Q: The site on this nuclear transport factor 2 family protein is mostly β-strand, with greasy side chains lying among polar and acidic ones. How can a helical minibinder cover the former while satisfying the latter?

Target: MNPRKKKPLDRSRQVRSTSEVFQDHLQKRKASALEEDIQDNYDENIVLLTCIGIYRGHDGVRESAKVLTESLPNSDFEYYNELVDGEFAFLEWRAFSDHKEVKEGADSFVIRGGKIVAQSIHYKVHPRTD

Starting binder: SFEALAEKVREFFRAAGASGRLARAFLESRDSPSKAIHILFLAAWSYRERVEEEGEEELEEELREKVEEALEYLREKGVSSSDSYYEALFGRR

Backbone model:
Amino acid sequence: MNPRKKKPLDRSRQVRSTSEVFQDHLQKRKASALEEDIQDNYDENIVLLTCIGIYRGHDGVRESAKVLTESLPNSDFEYYNELVDGEFAFLEWRAFSDHKEVKEGADSFVIRGGKIVAQSIHYKVHPRTD
Amino acid sequence: SFEALAEKVREFFRAAGASGRLARAFLESRDSPSKAIHILFLAAWSYRERVEEEGEEELEEELREKVEEALEYLREKGVSSSDSYYEALFGRR
């Protein structure tokens, strides 16, 4: 019987799974690598829904990220629930800065063809009391 | 009822090829209508795309009616989000 070694997947040339895109997105956002996240993980026609409006395209993602950063400067993020199911991902998170926090943030993602094509984000910023 | 809505969410995800784990997450978000609405959005978004690929206008009308019912139910439960979810799903329809 000829032993056959399976060829390793060339991840730079194949469509990434939903889980791979989702995890890379989380890693890059936690590392403050917004532009790498956008280039690697977001579809050019992304639709990003928030409770304050709809953002579209990569510029929409930049604008939404700017709003979050301005609301929570120098914040630490904690991802405490992560779920992947088919082409979908769901995330629950907290964030803390010196003066403000998000207690229950949530994101949902549609990931298709190795890119995020739709996302919904909800969070509310509260003053910290300590 | 919230359980009837959760079954519709499960139907939307199943049609989109999901296993139902997000439909369970939807049901578990009963006390967080704001989280529930965006899981509904993902389900409806993905289902709408598949209906559009198949070109079935009657199915799109049924989807619109079910989403409108779901949004109204969630609004009654205290979700005060704008109608931007509806706009994102259906545009100016």

A: The structures and outcomes here are all computed, with none measured in a lab. Initially, binder helix 3 lies across the strands, the loop before helix 2 hydrogen-bonds to target Asp85, and helix 5 touches target Leu49 and Ile54. This design is the baseline until a variant outperforms it.

Q: What does L42K do to the binder?

A: Predicted binding is reduced. Binder Leu42, in helix 3, rests against target Ser108 and Phe109; with lysine, no reliable complex emerges. Burying a long, charged side chain there is probably costly.

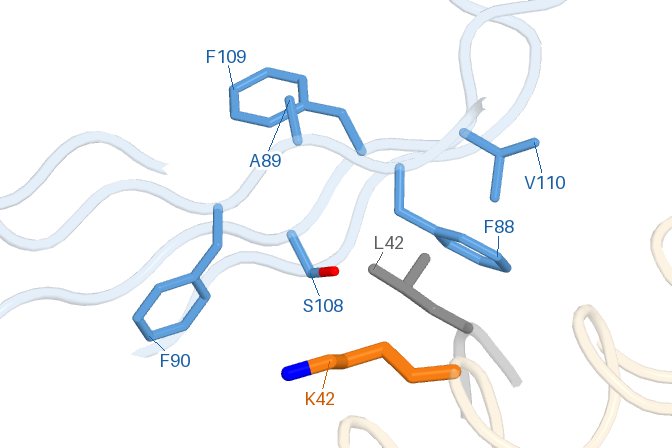
L42K near target Ser108 and Phe109, with the old side chain gray, the new one orange and target residues blue. The close-ups each come from a single predicted structure, whose polar contacts are dashed; the text goes by what most predictions agree on, which may be fewer bonds.

Q: And S34A+I39L+L42M?

A: Predicted affinity is lower. In helix 3, Ser34 touches target His122, Ile39 grazes target Phe90, and Leu42 meets the strand beneath. The variant's placement is uncertain, and the three changes cannot be separated.

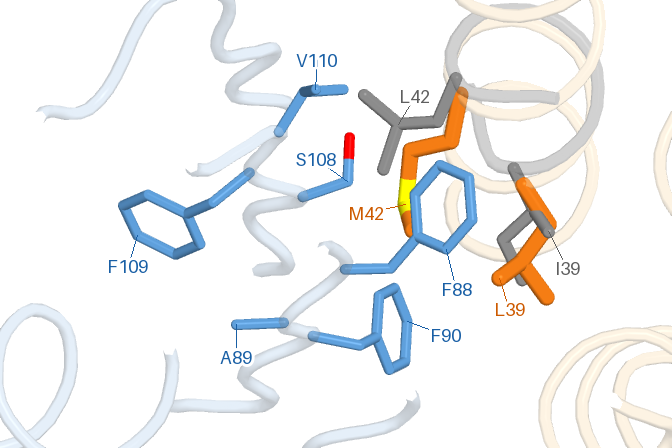
L42M and I39L near target Phe90, Ser108 and Phe109.

Q: What about Y85H, in helix 5?

A: Predicted binding is essentially unchanged. Histidine keeps tyrosine's contact with target Leu49 and adds a hydrogen bond to target Ser120, while binder Arg21 loses its bond to the target's Val84 backbone. These may offset each other, and the baseline stays.

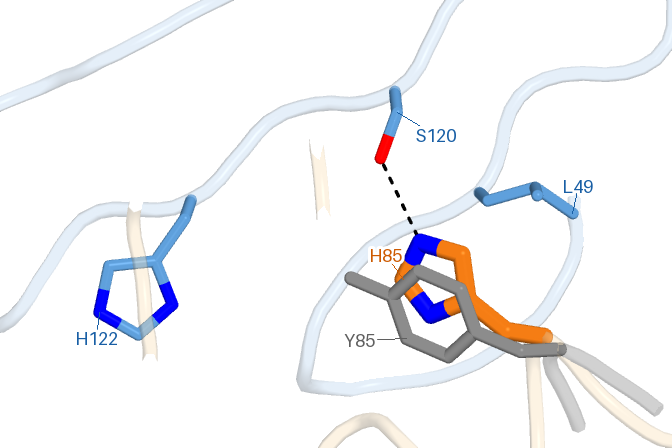
Y85H beside target Leu49, Ser120 and His122.

Q: How does F41V+L42Y fare?

A: It is expected to reduce affinity. Binder Phe41 covers target Leu49 and Ser120, next to Leu42. Valine may leave a gap while tyrosine crowds the strand, though no dependable structure shows either.

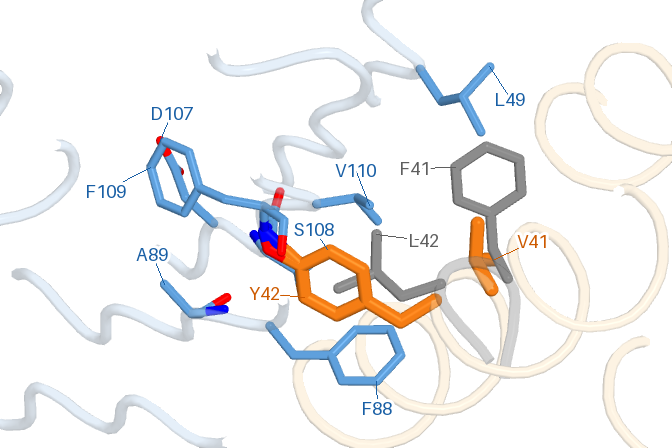
L42Y and F41V near target Leu49, Ser108 and Phe109.

Q: What happens with S46V+Y85W?

A: Predicted binding is reduced. Binder Ser46 hydrogen-bonds to target Glu87 and touches Phe88, and valine lacks the hydroxyl for that bond. Tryptophan may also be too bulky over target Leu49, but the binder's position is unresolved.

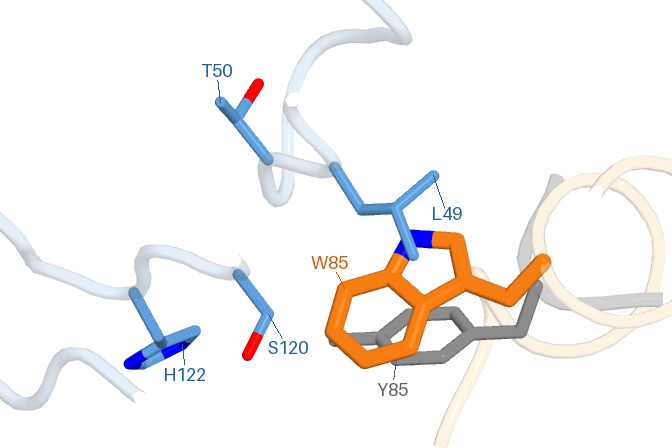
Y85W near target Leu49, Thr50 and Ser120.

Q: And two lysines in helix 5, Y85K+E87K?

A: Predicted affinity is lower, with no convincing fit. Binder Tyr85 and Glu87 lie against target Leu49 and Ile54 respectively, a nonpolar patch that presumably offers little to the new positive charges.

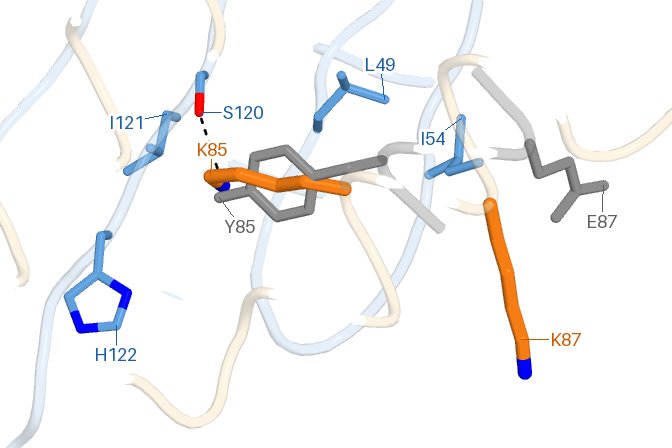
Y85K and E87K near target Leu49 and Ile54.

Q: What follows from R21H+E49Q?

A: The pair is expected to reduce affinity. Arg21, in helix 2, lies along target Leu83 and Asp85 and bonds to the Val84 backbone; binder Glu49 forms a salt bridge with target Arg112. No firm complex is predicted, perhaps because histidine lacks the reach or glutamine the charge.

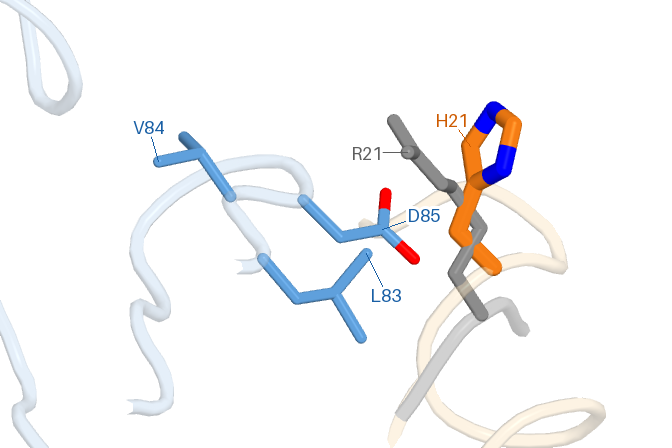
R21H beside target Leu83, Val84 and Asp85.

Q: How about F13V+A18R?

A: Predicted binding is reduced. Phe13 in helix 1 and Ala18 in the following loop both touch target Phe88, and Ala18 also meets target Asp85. Arginine may not fit there despite the nearby acid, but the variant gives no trustworthy structure to check.

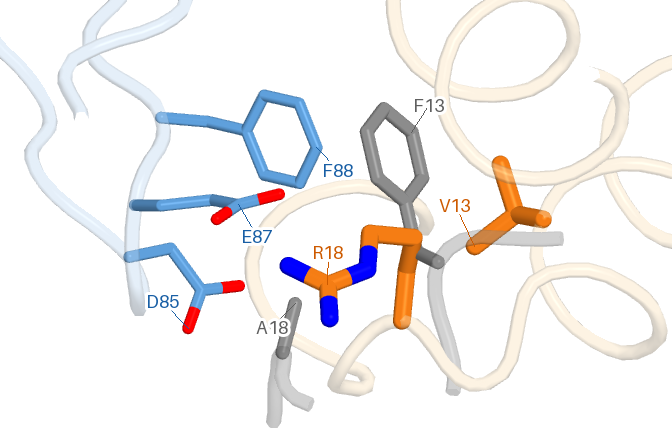
A18R and F13V near target Asp85 and Phe88.

Q: What does F13G+L42A do?

A: Predicted affinity is much higher, and this becomes the baseline. Gly13 only brushes target Phe88, while Ala42 contacts that ring instead of Ser108 and Phe109. Binder Ala16 gains a backbone-to-backbone hydrogen bond with target Glu87, and His38 bonds to the target's Ile121 backbone, although Leu22 leaves target Leu83. Removing bulk may let the binder settle closer, which fits the results with larger residues at position 42, but neither change is isolated.

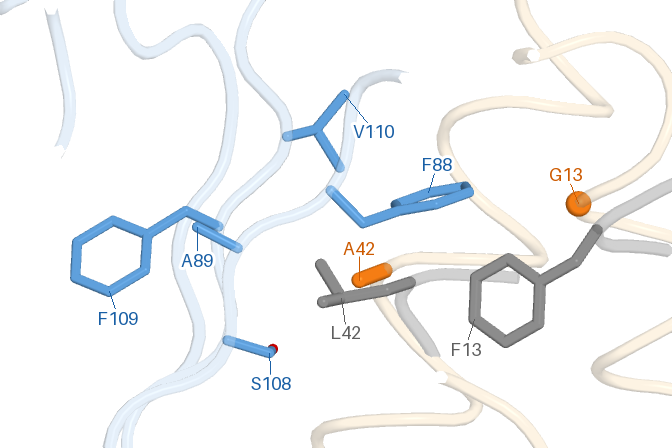
L42A and F13G near target Phe88, Ser108 and Phe109.

Q: On that baseline, what about R21F+W45V?

A: Predicted binding is sharply reduced, and the binder finds no settled position. Phenylalanine cannot make Arg21's side-chain bond to target Val84. Valine probably covers far less of target Val47, Val110 and Ala118 than the broad ring of binder Trp45.

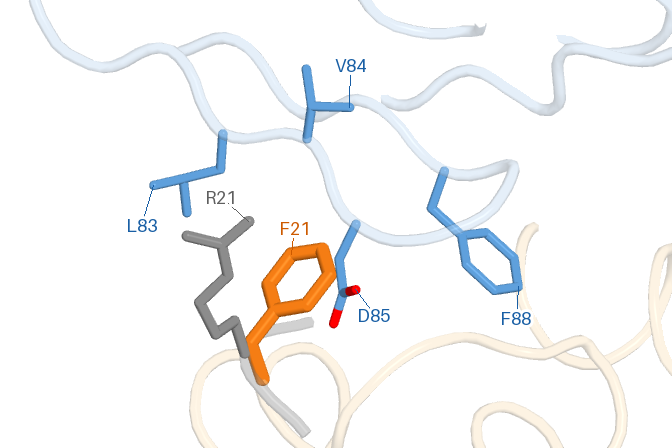
R21F beside target Leu83, Val84 and Asp85.

Q: And I39E+R50Q, both in helix 3?

A: Predicted affinity is far lower. Binder Ile39 now sits against target Phe90, likely a poor neighbor for a carboxylate. Glutamine gives up binder Arg50's salt bridge to target Glu87, though also its like-charge approach to Arg112. The new arrangement is uncertain.

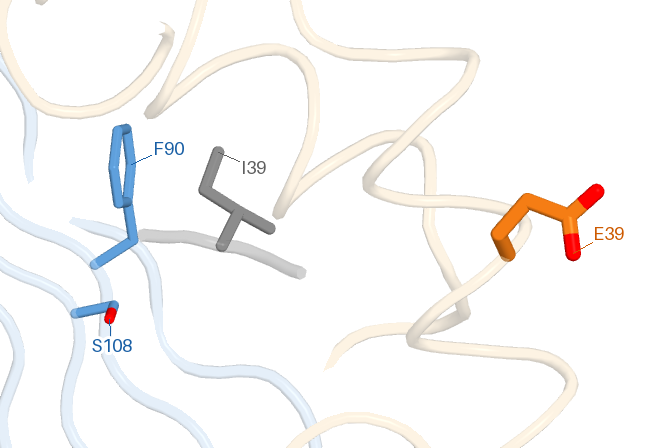
I39E near target Phe90 and Ser108, with the variant laid onto the earlier design's pose.

Q: What does A18I do alone?

A: It is expected to reduce affinity greatly, and no credible complex forms. Binder Ala18 touches target Phe88 from the loop that holds target Asp85. As with arginine earlier, there seems to be too little room, even for a hydrophobic replacement.

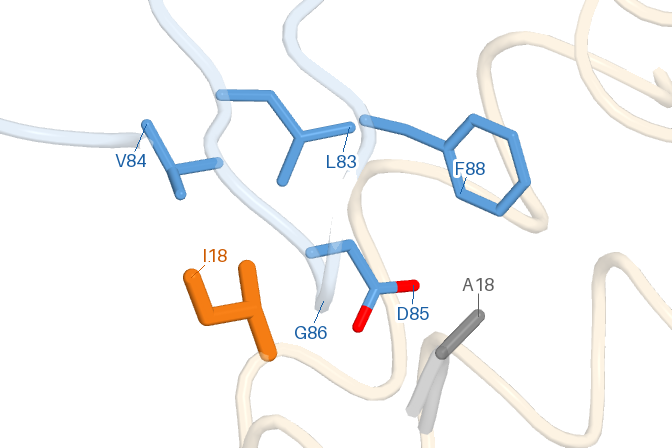
A18I near target Asp85 and Phe88, with the variant laid onto the earlier design's pose.

Q: How does S19H+R50Q+E53D fare?

A: Predicted binding is strongly reduced. Binder Ser19 bonds to target Asp85 through both backbone and hydroxyl, while binder Arg50 and Glu53 pair with target Glu87 and Arg112 respectively. Any of these polar links could be disturbed, and without a reliable structure the cause stays open.

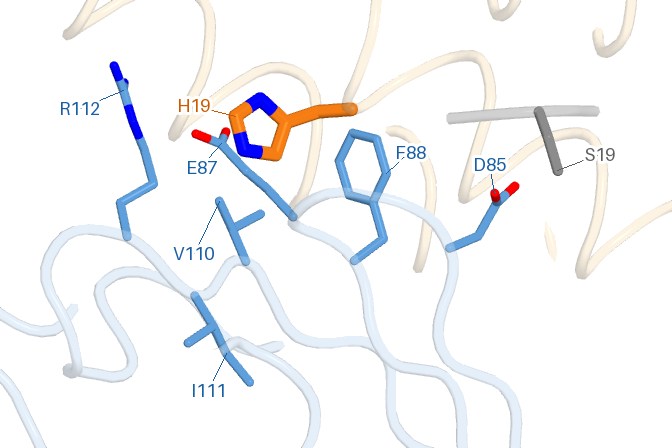
S19H near target Asp85 and Glu87, with the variant laid onto the earlier design's pose.

Q: What about S84M, in helix 5?

A: Predicted affinity is much higher, so methionine joins the baseline. Serine scarcely reaches target Leu49 and Ile54, whereas methionine lies across both, plus Thr50 and Gly53. Its flexible, nonpolar chain apparently buries enough surface to outweigh the loss of binder His38's bond to the target's Ile121 backbone.

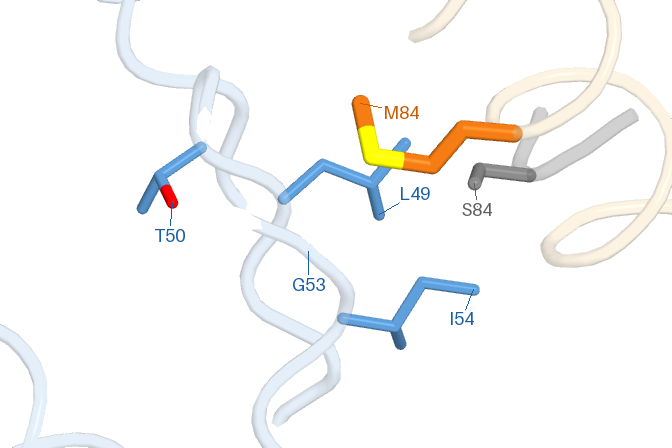
S84M beside target Leu49, Thr50, Gly53 and Ile54.

Q: And A16L+A43G?

A: Predicted binding is greatly reduced. Binder Leu16 keeps the backbone bond to target Glu87 and the contact with Phe88, but stops packing against Glu87. Gly43 loses alanine's light touch on target Phe88. Elsewhere, binder Leu22 and Ala25 lose contacts while Ala18, Ser34 and His38 gain some. These shifts hardly explain so large a drop; glycine may destabilize helix 3.

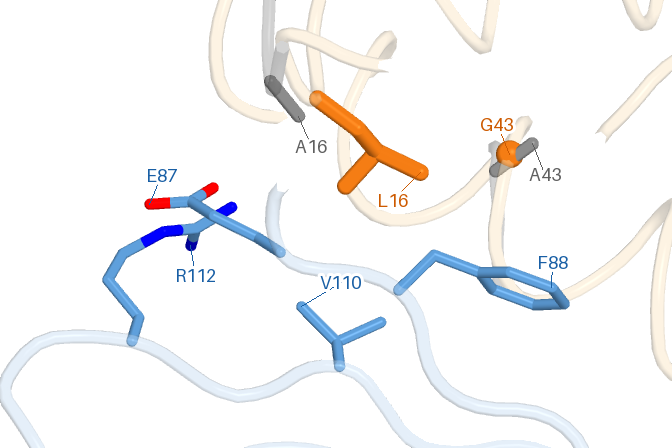
A16L and A43G near target Glu87 and Phe88.

Q: What comes of A25Q+H38R?

A: The pair is expected to enhance affinity and is carried forward. Gln25, in helix 2, keeps alanine's contact with target Phe90 and extends to Leu83. Arg38 retains the backbone bond to target Ser108, trading histidine's bond to Ser120 for bonds to His122 and the Ile121 backbone. Binder Tyr85 now bonds to target Ser120, while Gly20 releases target Asp85. Longer reach may help at either position.

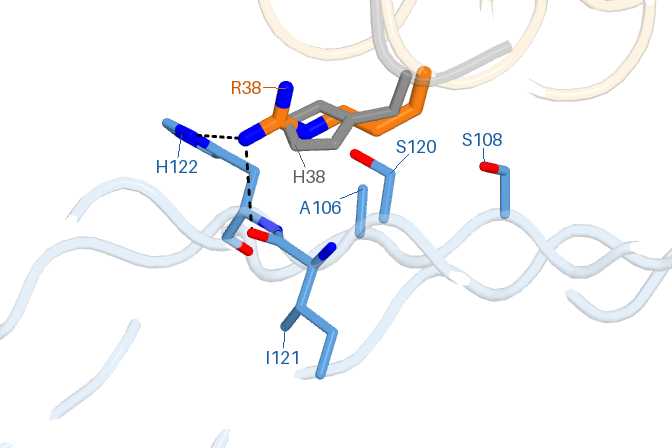
H38R near target Ser108, Ser120, Ile121 and His122.

Q: How about S29L+Y85H+A88V?

A: Predicted binding is improved, and all three enter the baseline. Leu29, in helix 2, reaches target Phe90, where serine had no steady contact. Binder Val88 extends alanine's contact with target Leu49 to Val47 and Ile54. His85 keeps tyrosine's Leu49 contact and Ser120 bond. Binder Gly20, Lys35 and Arg38 gain hydrogen bonds to target Asp85, Tyr80 and Ser120 respectively. Since Y85H alone was neutral earlier, the added nonpolar coverage is the likelier cause, though unproven.

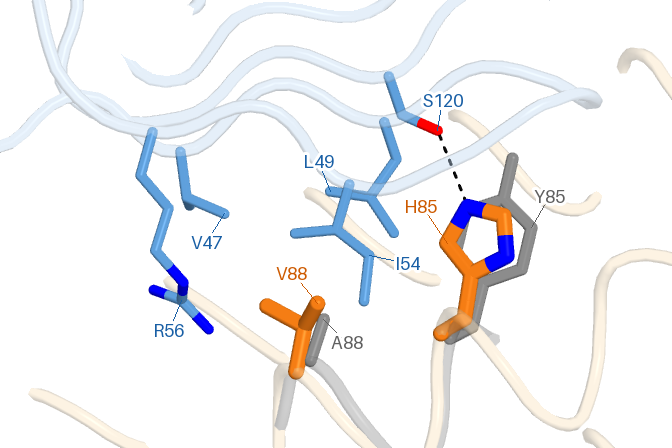
A88V and Y85H near target Val47, Leu49, Ile54 and Ser120.

Q: Which design is best overall?

A: The one carrying F13G+A25Q+S29L+H38R+L42A+S84M+Y85H+A88V. Its modelled interface is confident, and its predicted affinity is far higher than the starting design's.

Final binder: SFEALAEKVREFGRAAGASGRLARQFLELRDSPSKAIRILFAAAWSYRERVEEEGEEELEEELREKVEEALEYLREKGVSSSDMHYEVLFGRR

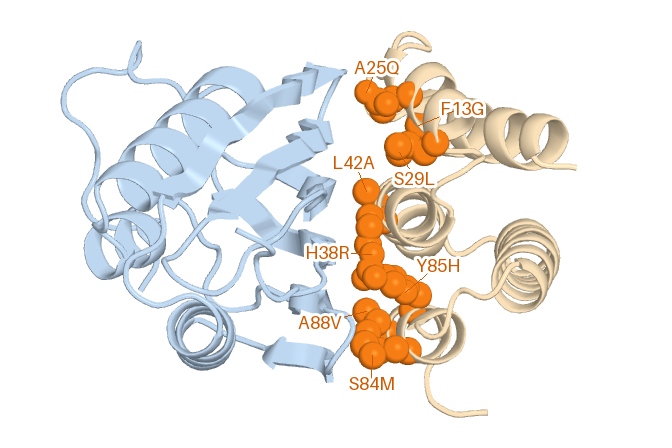
The final complex, with the target pale blue, the binder pale orange and side chains that differ from the start as orange spheres.

Q: What does this target want from a binder?

A: The predictions favor nonpolar coverage of the strands. Binder Met84, the clearest single gain, joins Val88 over target Leu49 and Ile54. Binder Phe41 and Trp45 spread aromatic rings over target Leu49, Val47 and Val110, while Leu29 and Ile39 meet target Phe90. Around target Phe88, small residues are favored: alanine at binder position 18 and, on evidence from combined changes, Gly13, Ala16 and Ala42.

They also favor well-placed polar partners. Binder residues 19 to 22 hold target Asp85, largely through their backbone, with Ser19 and Arg21 adding side-chain bonds nearby. Binder Arg38 reaches target Ser120 and Ile121, Lys35 pairs with target Glu92 and Glu104, and either tyrosine or histidine suits binder position 85.

The predictions disfavor bulk at binder position 18 and lysine at 42. More tentatively, they argue against shrinking Phe41 or Trp45, adding charge against the greasy patches, or removing the polar partners of target Asp85, Glu87 and Arg112.